# Edits to a minibinder against a bacterial plasmid stabilization system protein

The target is a bacterial plasmid stabilization system protein.

Target sequence: MRILWHDAAVFELEEAALYYGGIDDELGQRFTTAAEIVIAEINARPELKRKFDGEARKARLKRFPYAIVYWIDGSDLRIIAVMHLHREPGYWHKRVE

Starting binder sequence: MKEYSPEVMAQLVPVRMAAVKAFREIRNAHKAGEITKKEKKEKMAEVKRLRFAEFGKILDAAQ

A model of the two together, with the target as the first chain:
């Protein structure tokens, strides 16, 4: 599928990577690898996860308190957020208006 | 929503790594007594601002 990013999701990915990389370089790399693995999995099997909020789906990163919030639109995989699981539910809703 | 190539996304990595390094250097300078707590706060805010500006340039240039 074609992968499209909301700019806010790119910033969220990079902020989390900066946070973990500030603790330890290898931890930052493990975070970005975990995100890449999840994005590859949802790209290969986009309907595996159930819809959780309108048309949006989420896939959790292994060992990190983050999820990829995404939307399937025809042949497009839309990355809406790299969401910390303790964030206010639906804070990303304006990104899909 | 934009299709950012792997090459564009990879350009963000050096910006992140520079910020990690700069934060470490600023913290070390404060710990060594070379800068004040106020100077540390100001220097960290500047690194954050420059990093966000560089992100905007990279993502905008990908158009």
């Amino acid at each position: 599928m074609r992968i499209l990013w909301h700019d806010a999701a790119v910033f969220e990915l990079e902020e989390a990577a900066l946070y973990y990389g500030g603790i330890d370089d290898e931890l930052g790399q493990r975070f970005t690898t975990a995100a890449e693995i999840v994005i590859a999995e949802i790209n290969a099997r986009p309907e595996l996860k159930r819809k959780f909020d309108g048309e949006a789906r989420k896939a959790r990163l292994k060992r990190f308190p983050y999820a990829i919030v995404y939307w399937i639109d025809g042949s497009d995989l839309r990355i809406i957020a790299v969401m910390h699981l303790h964030r206010e539910p639906g804070y990303w809703h304006k990104r899909v208006e | 929503m934009k299709e950012y190539s792997p090459e564009v996304m990879a350009q963000l990595v050096p910006v992140r790594m520079a910020a990690v390094k700069a934060f470490r250097e600023i913290r070390n300078a404060h710990k060594a007594g070379e800068i004040t707590k106020k100077e540390k706060k100001e220097k960290m805010a500047e690194v954050k601002r420059l990093r966000f500006a560089e992100f905007g340039k990279i993502l905008d240039a990908a158009q």

All structures and binding outcomes described here are computed predictions, not experimental measurements.

## M1H, Y4I and L12V

Combining M1H, Y4I and L12V makes predicted affinity fall sharply. In the parent sequence, the best design so far, the binder's N-terminal loop rests M1 against target W5, H6 and R78, while Y4 hydrogen-bonds to target D7 and touches V10. Binder L12, in helix 1, meets target E14.

The candidate has no reliable pose. Isoleucine cannot supply tyrosine's side-chain hydrogen bond, but the loss cannot be assigned to any one edit. None is kept.

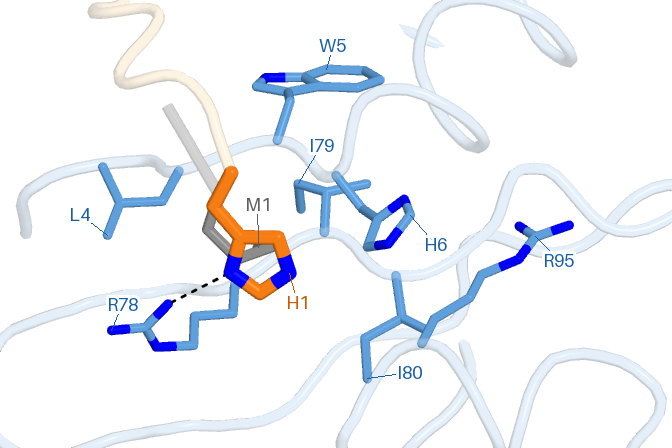
M1H near target W5, H6 and R78, with the old side chain gray, the new one orange and target residues blue. Only one of the repeated predictions is pictured each time, with dashes for its possible hydrogen bonds; some don't hold up in repeat predictions, and the text doesn't count them.

## R16M

The R16M candidate is predicted to bind worse and is dropped. Binder R16, in helix 1, forms a salt bridge with target E14 and lies against A17 and L18. Methionine is also long and flexible but has no charge, so the missing salt bridge is a plausible cause, although the new pose is uncertain.

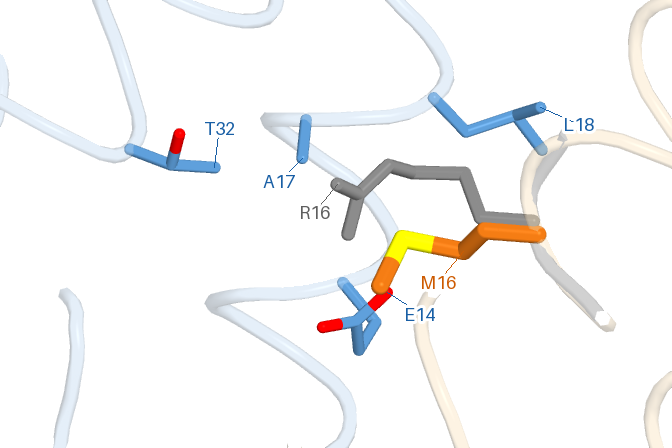
R16M overlaid on the parent's pose, with target E14, A17, L18 and T32.

## R16E

With R16E, predicted affinity falls steeply. The edit puts a negative charge where the binder's arginine pairs with acidic target E14. Repulsion probably adds to the loss of the salt bridge, though no dependable pose confirms this. The parent sequence stands.

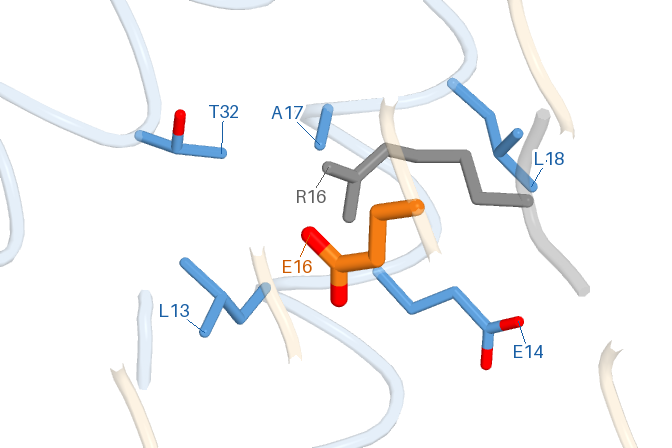
R16E beside target L13, E14, A17, L18 and T32.

## R16V

R16V is predicted to destabilize the complex and is not retained. The binder's placement is unresolved, but a short, neutral valine cannot reproduce arginine's salt bridge to target E14, and it may reach A17 and L18 less well.

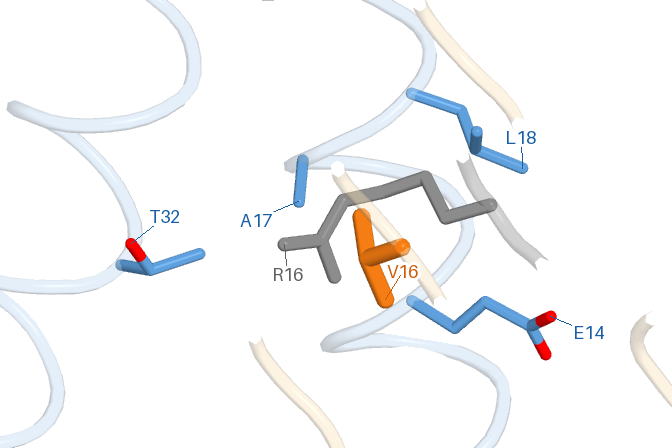
R16V with target E14, A17, L18 and T32.

## L12P

Predicted affinity falls with L12P, so leucine stays. Binder L12 leans against target E14, whereas the candidate cannot be positioned with confidence. Proline removes most of that reach and lacks a backbone amide hydrogen, which may disturb helix 1.

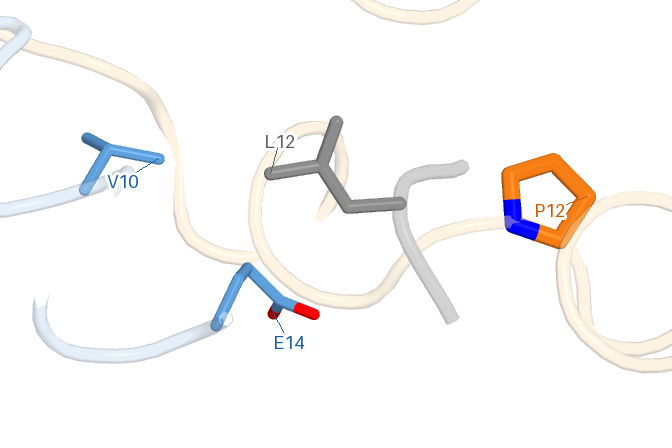
L12P superimposed on the parent's pose, near target V10 and E14.

## E3S, R16A and F55D

The candidate carrying E3S, R16A and F55D is predicted to bind far worse and is discarded. In the parent sequence, loop residue E3 touches target R2 and L4, R16 pairs with target E14, and F55 in helix 2 covers target F11 and E14.

No clear pose emerges. Removing a positive charge and adding a negative one near target E14 is likely unfavorable, but the individual effects cannot be separated.

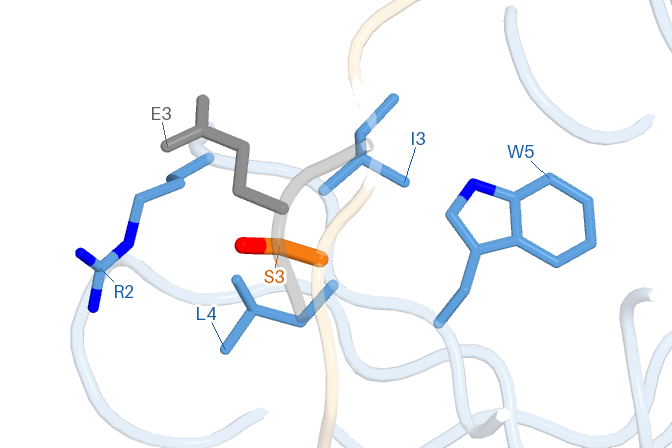
E3S overlaid on the parent's pose, with target R2, I3, L4 and W5.

## F52K

F52K lowers predicted affinity and is left behind. Binder F52, in helix 2, only grazes target E15, and lysine makes no lasting target contact despite its complementary charge. Farther along the helix, binder L59 loses its contact with target F11, which suggests that the edit alters how helix 2 sits.

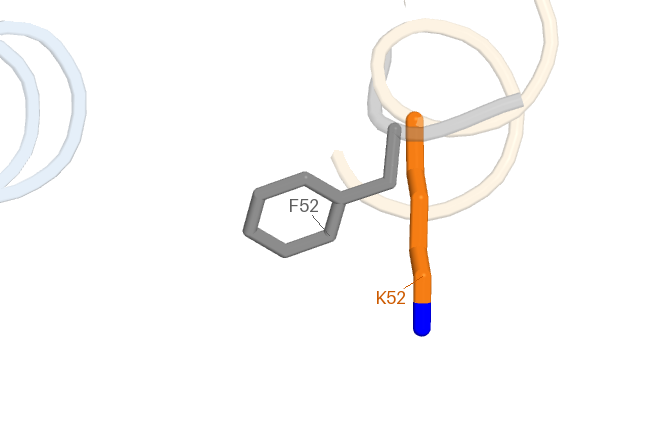
F52K with the parent binder overlaid on the new pose and no target residue close enough to draw.

## L59P

L59P is predicted to destabilize the complex severely. Binder L59 gives helix 2 a hydrophobic contact with target F11. Proline could both weaken that contact and distort the helix, although the candidate's pose is too uncertain to tell. The parent sequence is unchanged.

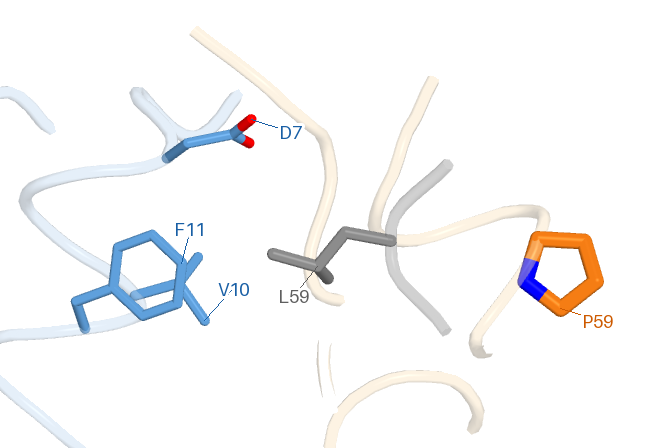
L59P placed on the parent's pose, near target D7, V10 and F11.

## F52I

Predicted affinity rises sharply with F52I, and this candidate becomes the parent sequence. The binder's phenylalanine only brushes target E15 and isoleucine has no persistent target contact, so contacts do not explain the gain. Given the result with lysine, a smaller side chain that remains hydrophobic may help helix 2 settle.

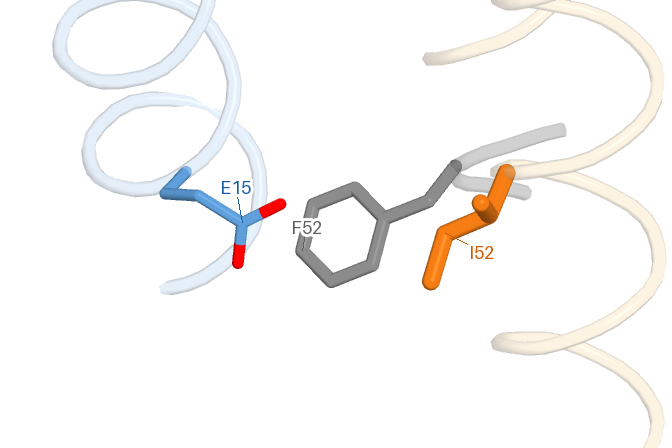
F52I beside target E15.

## V20F, E54R and F55M

Together, V20F, E54R and F55M are predicted to stabilize the complex, and all three enter the parent sequence. In helix 1, binder V20 touches target G21 and D25, while F20 keeps both and extends to A17, G28 and Q29. The target's alanine and glycines plausibly leave room for an aromatic ring to lie close to the backbone.

In helix 2, neither E54 nor R54 consistently touches the target, and M55 adds target V10 to the E14 contact made by F55. Elsewhere, binder R16 trades target A17 for T32, binder M17 reaches target Q29, and binder F23 gains target G21. The broader footprint of F20 may contribute, but no candidate isolates it.

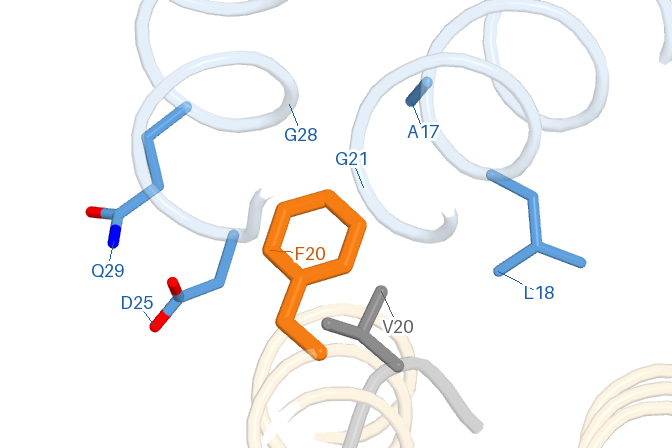
V20F among target A17, L18, G21, D25, G28 and Q29.

## V13K

V13K leaves predicted affinity about the same and is not adopted. Neither valine nor lysine at this helix 1 position holds a contact with the target, which is consistent with the neutral result.

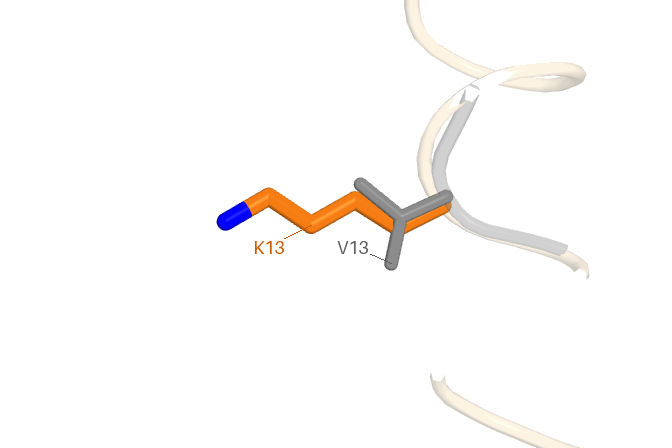
V13K, with no target residue near enough to be shown.

## M17P, R51A and D60E

With M17P, R51A and D60E, the candidate is predicted to bind about as well as the parent sequence, which is retained. In helix 1, P17 gives up methionine's contact with target Q29. In helix 2, A51 still touches target L18 but loses arginine's salt bridge to E14, while position 60 has no regular target partner before or after.

Binder Y4 gains a hydrogen bond to target D7 and a contact with V10, and binder P6 meets target R2. Meanwhile, binder L12, R16 and F20 lose target E14, T32 and D25, respectively. These gains and losses may offset one another.

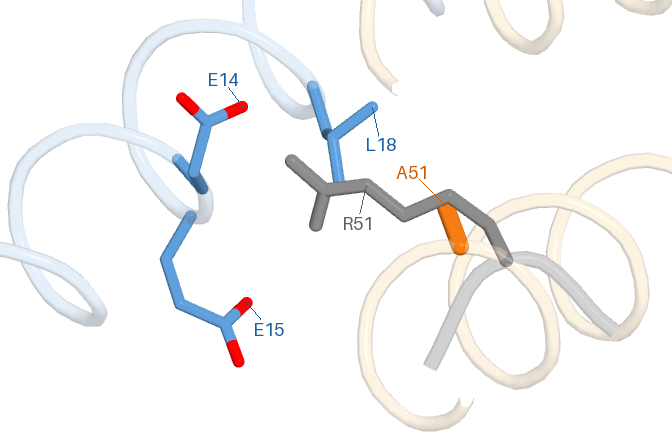
R51A, one of the combined edits, with target E14, E15 and L18.

## F23Y

Predicted affinity falls with F23Y, and phenylalanine is kept. Either ring at this helix 1 position lies over target L18, G21 and G22, but with tyrosine, binder R27 loses its contact with target I23. The added hydroxyl may be hard to accommodate against this largely nonpolar patch.

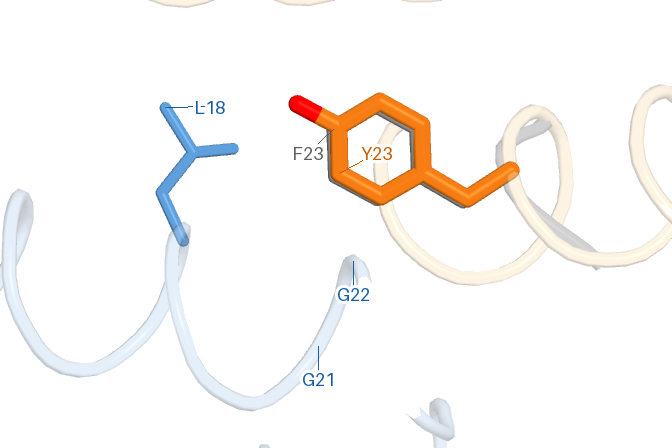
F23Y against target L18, G21 and G22.

## R16M in the updated parent sequence

In this background, R16M is predicted to bind far worse and is rejected. Binder R16 forms a salt bridge with target E14 and touches T32. Methionine fits against target E14, A17 and L18, but makes neither the ion pair nor the T32 contact. As with valine and glutamate, the result suggests that this position needs arginine's charge and reach.

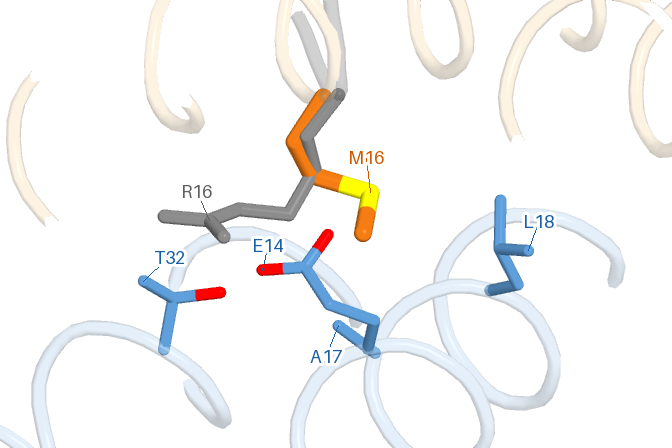
R16M among target E14, A17, L18 and T32.

## M1N

Predicted affinity is essentially unchanged by M1N, so the parent sequence keeps methionine. Both residues at the binder's N-terminus touch target H6, and asparagine adds a hydrogen bond to it. At a presumably exposed chain end, that bond may do little more than replace one to water.

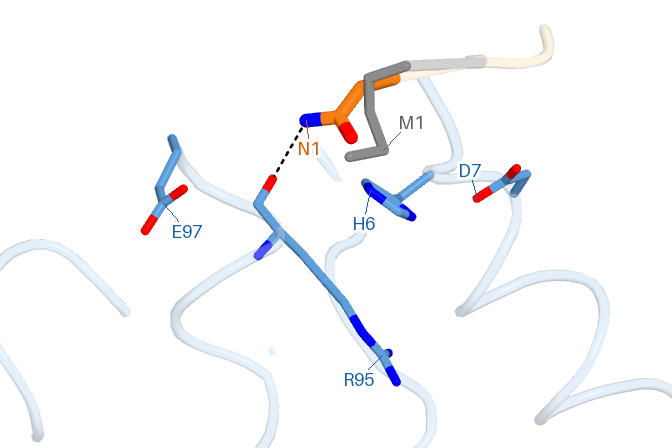
M1N near target H6, D7, R95 and E97.

## R51A

On its own, R51A is predicted to stabilize the complex and is carried forward. Binder R51 lies against target E14 and L18 and forms a salt bridge with E14, whereas alanine only skims L18. Nearby in helix 2, however, binder K48 gains a salt bridge with target E15, and binder I52 now meets target F11 and E15.

Removing the bulky arginine probably lets these neighbors engage. The earlier neutral combination suggests that M17P, D60E or both mask this benefit.

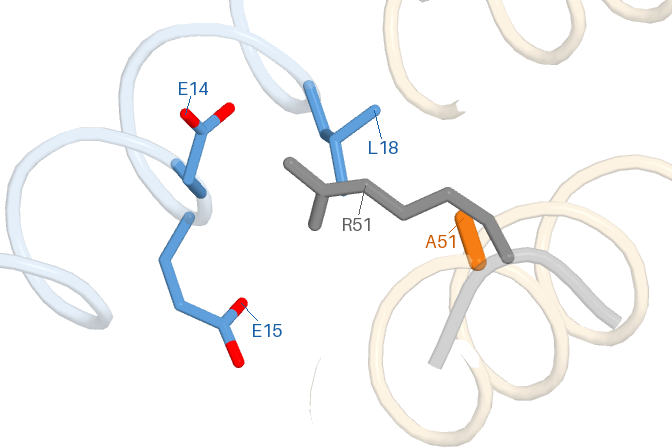
R51A beside target E14, E15 and L18.

## Final design: V20F, R51A, F52I, E54R and F55M

The best design carries these five edits and is predicted to bind far better than the starting binder, with a confidently modelled interface.

Final binder sequence: MKEYSPEVMAQLVPVRMAAFKAFREIRNAHKAGEITKKEKKEKMAEVKRLAIARMGKILDAAQ

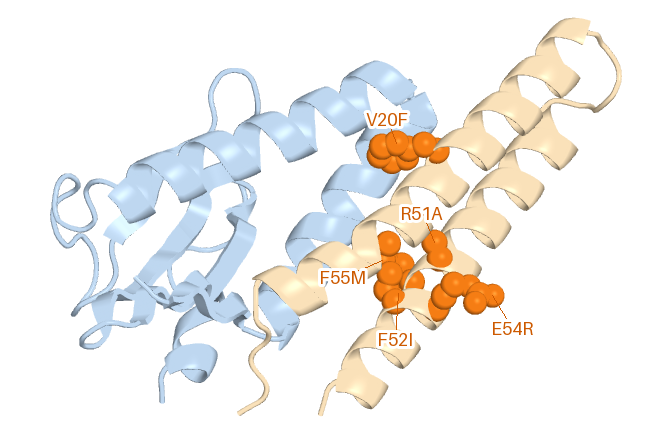
The whole final complex, with the target pale blue, the binder pale orange and side chains that differ from the start as orange spheres.

## What the predictions favor

In binder helix 1, the predictions favor arginine at position 16 to pair with target E14, and phenylalanine at 23 over target L18, G21 and G22. Binder F20 extends this aromatic cover, although it is only tested alongside other edits. Basic binder residues R24 and R27 pair with target D25.

In helix 2, they favor a small residue at 51 and isoleucine at 52, which meets target F11, E15 and L18. Binder K48 pairs with target E15, and hydrophobic binder L59 covers target V10 and F11. In the loop, binder K2 and Y4 form backbone hydrogen bonds with target D7 and W5, and binder E3 pairs with target R78.

Binder edits to avoid are neutral or acidic replacements at 16, proline at 12 or 59, tyrosine at 23 and lysine at 52. An extra polar contact does not by itself raise predicted affinity: the hydrogen bond from N1 makes little difference, and the binder is predicted to bind better without R51 and its salt bridge.